Mutating a minibinder against L-2-amino-thiazoline-4-carboxylic acid hydrolase

The target is L-2-amino-thiazoline-4-carboxylic acid hydrolase from Actinomycetes.

Target sequence: MSGTEIENGRVESDTDADPGPPPLHEFWWLHDARWYQGVLRRFGQEAANEINAEAIRFVFRRIARWYRHQHGLDFRTMSVDEFVKWFGEIPKISWNPAMMVAEHAVTGDNEWESVITKNYALKMLAAARALDGYDCPCPQMREGWFEGMGVAVRDSRVSCVRTGGEVCRFHAVMDQGS

Starting binder sequence: SIRIIHLDAFEVNVDGYRYINHLYSVVDEKGNRYWVLVQLRIDEKGNKKLSIYVFDFKTGDLKKVQ

Here is the predicted structure of the unmutated complex.
Amino acid sequence: MSGTEIENGRVESDTDADPGPPPLHEFWWLHDARWYQGVLRRFGQEAANEINAEAIRFVFRRIARWYRHQHGLDFRTMSVDEFVKWFGEIPKISWNPAMMVAEHAVTGDNEWESVITKNYALKMLAAARALDGYDCPCPQMREGWFEGMGVAVRDSRVSCVRTGGEVCRFHAVMDQGS
Amino acid sequence: SIRIIHLDAFEVNVDGYRYINHLYSVVDEKGNRYWVLVQLRIDEKGNKKLSIYVFDFKTGDLKKVQ
Repeated sequence: MSGTEIENGRVESDTDADPGPPPLHEFWWLHDARWYQGVLRRFGQEAANEINAEAIRFVFRRIARWYRHQHGLDFRTMSVDEFVKWFGEIPKISWNPAMMVAEHAVTGDNEWESVITKNYALKMLAAARALDGYDCPCPQMREGWFEGMGVAVRDSRVSCVRTGGEVCRFHAVMDQGS
Repeated sequence: SIRIIHLDAFEVNVDGYRYINHLYSVVDEKGNRYWVLVQLRIDEKGNKKLSIYVFDFKTGDLKKVQ
């Protein structure tokens, strides 16, 4: 099994060109991908998917909880229109806009639809021939968000690119007993 | 200047092929950022084919360039 091979692909230049800001979002998502691959290699596909989903759920719960606290928000008292606006903002903390893009639209009094239109992980895994068996943790990411926001949501993935859909689509309903 | 940093290397065996993947972070002279996947596919007879994919952090598009 090959791990990290010769890693001197860097090209040094004698120009004074500034290489730009640190790619913080790129590196933390690279760490996420390497963790998944390490578990996959050592413990198999089921474990890799389960552990990845649990880690993602935990992290996004903490992000949403932090965001709620930082802004003094009580999501339980919001209209669904207000909730969806905030729900659309929380994920932007976590990634470069090109890596994961979702759009959210209210579809009823207490319900909305989310469409994930860009997902770098699915694209990169497909190109790498490593997509087979991968179960996108998007449901658990969303579960983490709702937990951190302090709301109960009945959330359903109604289509997925992995299984032949054009997009990953979720239908979500806010529970009144949250 | 162009900056290239090797990020990762991993192998996948699927459908009778061995795929050797190398992932790079690339910043071009204008500061545009990419992930470049260089993939070598090896069949049962040892025949090799090279593919190169580029993920553009500005557009979110992945393009096969070879």

Every structure here is computed, and every effect comes from comparing modelled interfaces rather than from a measurement.

The first design makes Q39M, at a binder glutamine that hydrogen bonds to the backbone of target Ala127. The mutation is expected to reduce affinity. Met39 rests against target Arg129 but has no donor for the backbone, so the new packing probably fails to repay the lost bond. The starting sequence remains the running best.

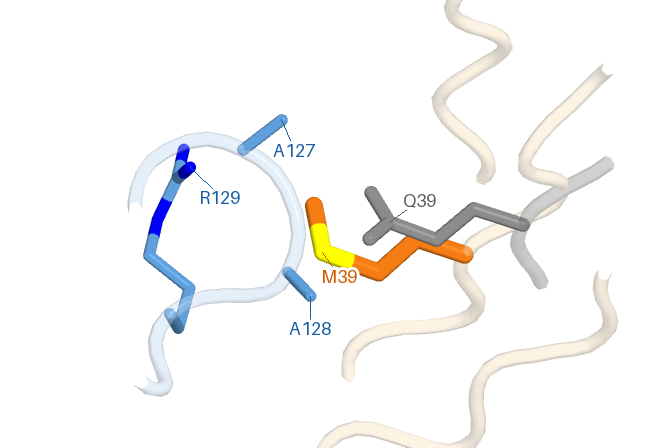
Q39M near target Ala127, Ala128 and Arg129, with the old side chain gray, the new one orange and target residues blue. In every panel, a dashed line is a polar contact in that particular model; the text follows the consensus of the predictions, so the two can differ.

I5F/K63V changes two binder residues that have no lasting contact with the target. The result is a predicted loss, and the pair is dropped. Phe5 reaches target Phe27, and Val63 stays out of contact. Other contacts rearrange, with binder Leu7 leaving target Leu30 and binder Leu62 leaving target Lys123. Those losses may outweigh the gains, though neither mutation can be blamed individually.

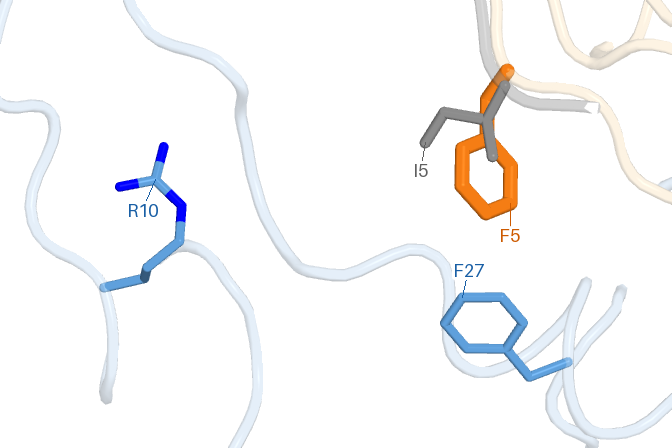
I5F with target Arg10 and Phe27.

V12N replaces a binder valine that packs against target Arg129. This is predicted to be damaging, so the valine stays. Asn12 hydrogen bonds to the backbone of target Ala128, but binder Asn21 loses its own bond to that backbone. The design seems to swap one bonding partner for another while giving up nonpolar packing.

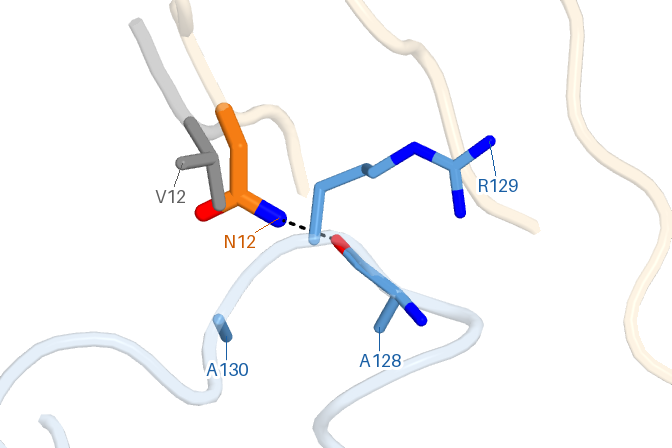
V12N beside target Ala128, Arg129 and Ala130.

Farther along the same binder strand, V14N replaces a valine that only grazes target Arg129. It is expected to enhance affinity and becomes the running best. Asn14 hydrogen bonds to the backbone of Arg129 and to target Asp132. The likely difference from position 12 is that this valine has little packing to lose, and the amide finds partners without displacing Asn21.

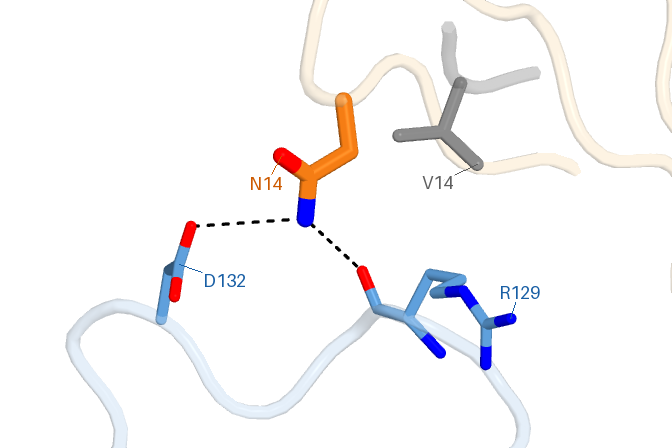
V14N with target Arg129 and Asp132.

Next, on the V14N background, I4V shortens a binder isoleucine that has no steady partner on the target. Predicted affinity is essentially unchanged. Val4 also stays clear, as might be expected for a small trim away from the contacts. It is not carried forward.

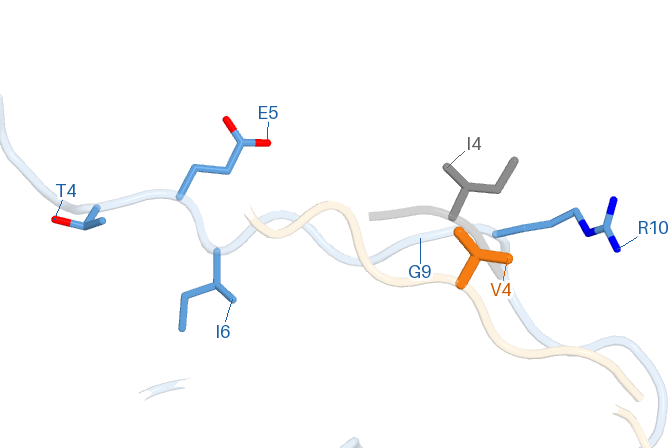
I4V with target Thr4, Glu5, Ile6, Gly9 and Arg10.

I5H/F57Q pairs the noncontacting binder Ile5 with Phe57, a binder loop residue lying against target Asn96 and Met99. The model predicts a loss, and both are discarded. His5 makes no steady contact. Gln57 hydrogen bonds to target Glu26 and, through backbone, to Asn96, but the ring's packing is gone and binder Trp35 loses target Met124. Position 57 is the likelier cause, although it is not changed alone.

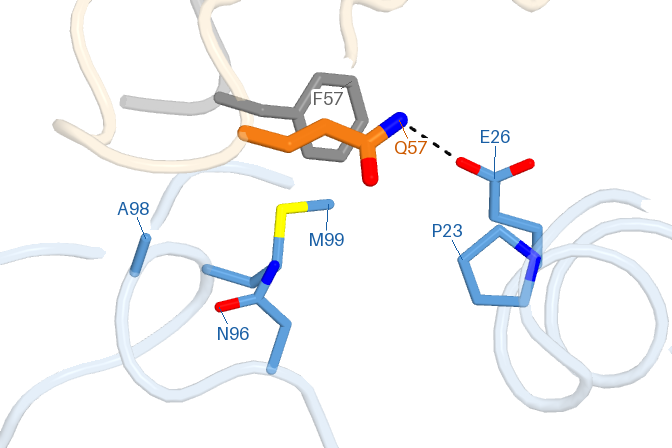
F57Q among target Pro23, Glu26, Asn96, Ala98 and Met99.

In L7V/W35T, binder Leu7 only brushes target Glu26, Phe27 and Leu30. Binder Trp35 is much more involved, hydrogen bonding to Glu26 and packing against it and target Trp29, Met99, Tyr120 and Met124. The pair is predicted to be tolerated, with no gain, so the running best stands. Val7 skims Leu30, while Thr35 packs on and hydrogen bonds to Tyr120. Binder Phe57 picks up Glu26 and binder Leu62 picks up Met124, which suggests that neighbors can cover some of the surface the tryptophan vacates.

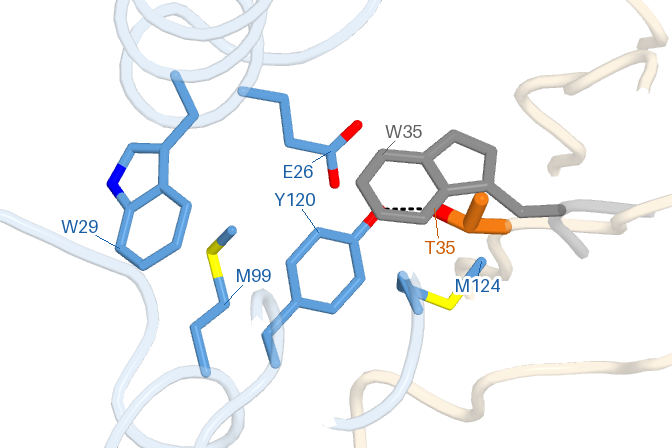
W35T with target Glu26, Trp29, Met99, Tyr120 and Met124.

G60R/L62H alters two binder residues that meet target Lys123, Gly60 through a backbone hydrogen bond and Leu62 through packing. A large predicted loss follows, and the pair is rejected. The binder shifts on the target, with Arg60 against target Ala98 and Val101 and His62 still on Lys123. The Gly60 bond disappears, as do the bonds from binder Thr59 to target Lys118 and binder Trp35 to target Glu26. Perhaps the close backbone approach leaves no room for arginine, but the histidine may contribute too.

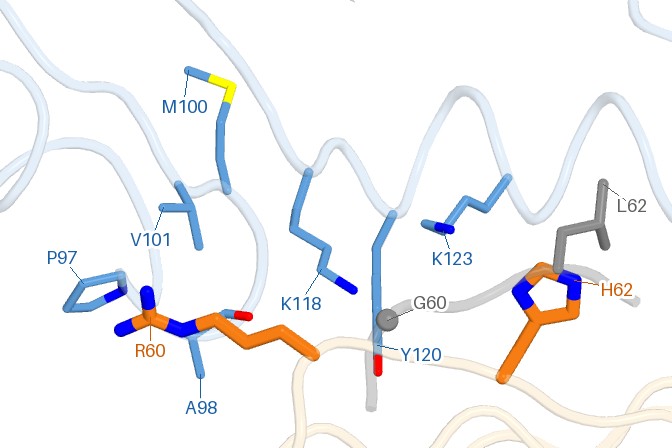
G60R/L62H near target Ala98, Val101, Lys118, Tyr120 and Lys123.

Y53W/F57E changes binder Tyr53, which sits on target Ala127, along with binder Phe57 on target Asn96 and Met99. This is expected to reduce affinity sharply and is not kept. Trp53 retains the Ala127 contact. Glu57 hydrogen bonds to Asn96 but gives up the packing and puts a negative charge near target Glu26. Binder Trp35 also loses Glu26 and target Tyr120, and binder Thr59 loses target Lys118. Repulsion plus lost packing is a plausible explanation, though the bulkier Trp53 cannot be ruled out.

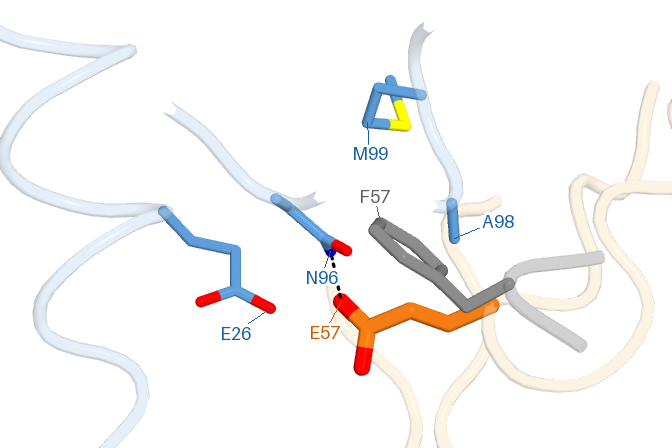
F57E with target Glu26, Asn96, Ala98 and Met99.

H6P/W35Q combines binder His6, which has no stable target contact, with binder Trp35 and its broad footprint from target Glu26 to Met124. The design is predicted to be advantageous and becomes the running best, with Asn14 retained. Pro6 stays out of contact, while Gln35 packs against and hydrogen bonds to both Glu26 and target Tyr120. Binder Asp61 gains a salt bridge to target Lys123, and binder Phe57 and Leu62 extend to Glu26 and Met124, respectively. An amide can donate and accept hydrogen bonds, which may let it link partners that threonine does not. The proline could also help by restricting the backbone, so the credit belongs to the pair.

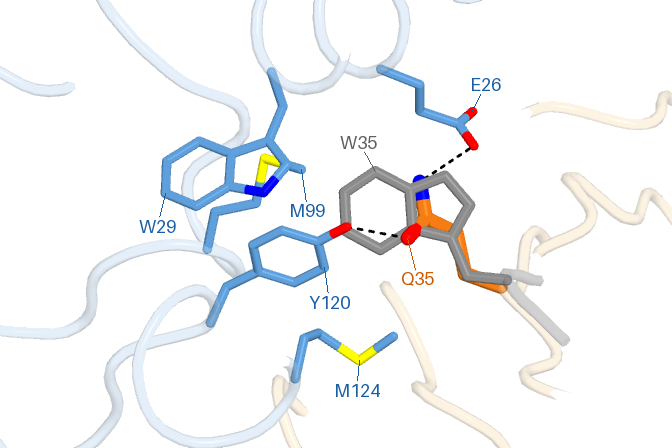
W35Q among target Glu26, Trp29, Met99, Tyr120 and Met124.

In R3K/N14H, binder Arg3 packs on target Pro19 and hydrogen bonds to its backbone, while binder Asn14 bonds to target Asp132 and the Arg129 backbone. The predicted effect is about neutral, and the running best is unchanged. Lys3 keeps only the packing. His14 keeps the Asp132 bond and packs on Arg129. New binder contacts with target Pro22 and Pro23 may offset the missing backbone bonds.

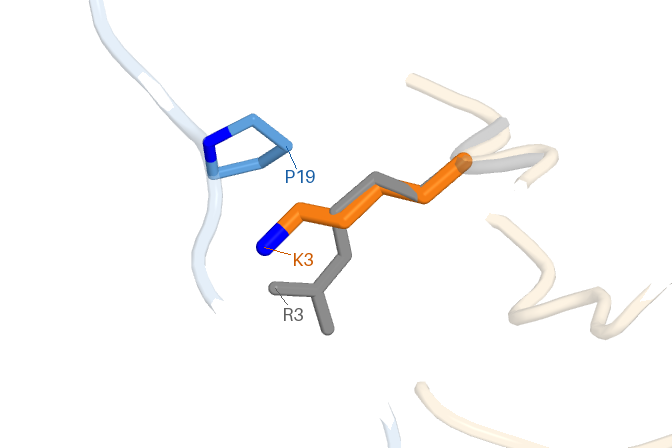
R3K beside target Pro19, with the old binder laid onto the new pose.

Y53F removes the hydroxyl from the binder ring that rests on target Ala127. The mutation is predicted to be tolerated, without enough benefit to be adopted. Phe53 makes the same contact, suggesting that the hydroxyl adds little.

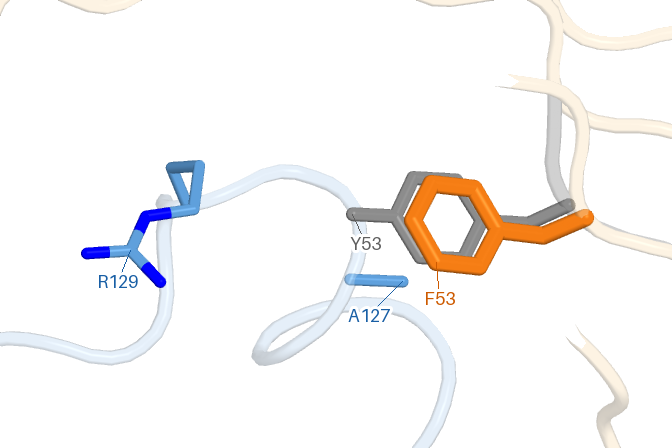
Y53F with target Ala127 and Arg129.

Q66R changes the binder's C-terminal residue, which has no persistent target contact. No real change in affinity is expected, and Gln66 stays. The arginine finds no partner either, so its charge is probably too remote to matter.

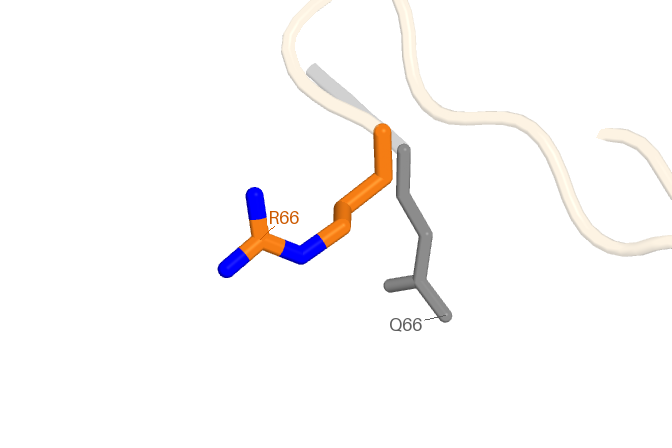
Q66R, with no target residue close enough to be drawn.

Q35L/F57L replaces binder Gln35, bonded to target Glu26 and Tyr120, and binder Phe57, packed against target Glu26, Asn96 and Met99. The predicted loss is large, and neither mutation is kept. Leu35 still touches Tyr120 and Leu57 still touches Asn96 and Met99, but both lose Glu26, and leucine cannot replace the glutamine's hydrogen bonds. The bond from binder Ser25 to Glu26 and the salt bridge from binder Asp61 to target Lys123 also go. Stripping partners from Glu26 probably accounts for much of the damage, although the two mutations cannot be separated.

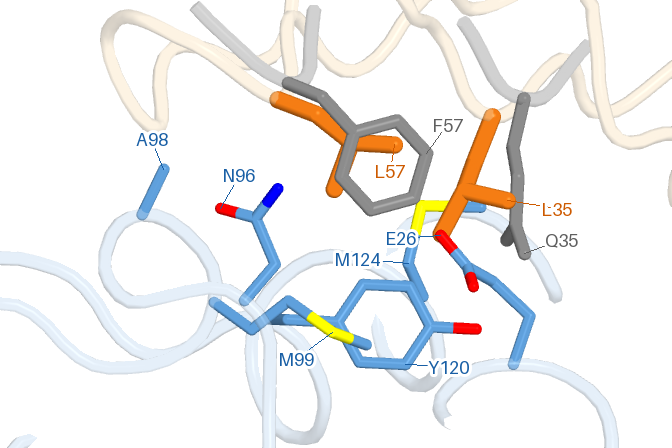
Q35L/F57L with target Glu26, Asn96, Ala98, Met99, Tyr120 and Met124.

Y19D replaces a binder tyrosine that packs against target Arg129. It is expected to reduce affinity, so the tyrosine is retained. Aspartate might look like a natural partner for arginine, but Asp19 hardly reaches it. Binder Arg41 now lies against Arg129, bringing like charges together, while binder Asn14 and Asn21 lose their bonds to target Asp132 and Ala128. The ring apparently helps hold this whole patch in place.

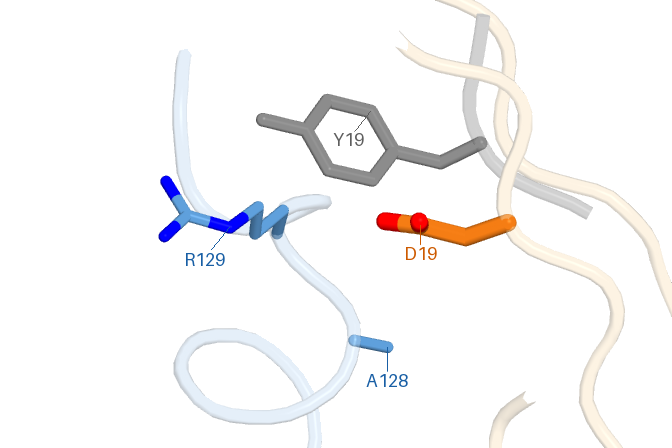
Y19D near target Ala128 and Arg129.

The overall best design is H6P/V14N/W35Q, which shows a large predicted gain over the start and a confidently modelled interface.

Final binder sequence: SIRIIPLDAFEVNNDGYRYINHLYSVVDEKGNRYQVLVQLRIDEKGNKKLSIYVFDFKTGDLKKVQ

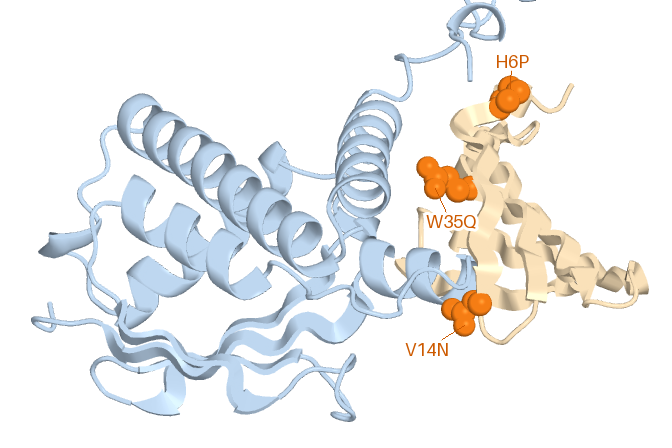
The final complex, with the target pale blue, the binder pale orange and the side chains that differ from the start as orange spheres.

Along target residues 127 to 132, the predictions favor a mix of packing and well-placed hydrogen bonds. Binder Val12 and Tyr19 cover Arg129, Phe10 and Leu37 cover Ala128, and tyrosine or phenylalanine at 53 covers Ala127. Binder Gln39 and Asn21 bond to the target backbone, and position 14 suits a polar residue that reaches Asp132, with asparagine the best supported.

Around target Glu26 and Tyr120, the predictions favor glutamine at binder position 35, seen here together with Pro6, and phenylalanine at 57 against target Asn96 and Met99. Every design that replaces Phe57 is a predicted loss, though each carries a second mutation. Binder Gly60, Asp61 and Leu62 are best kept for their backbone bond, salt bridge and packing at target Lys123. The modelled results argue against an acid near Glu26, leucines at both 35 and 57, a bulky residue at 60, and trading the packing at 12 or 19 for a short polar side chain. The changes tried at binder positions 4 and 66, away from the contacts, offer no predicted benefit.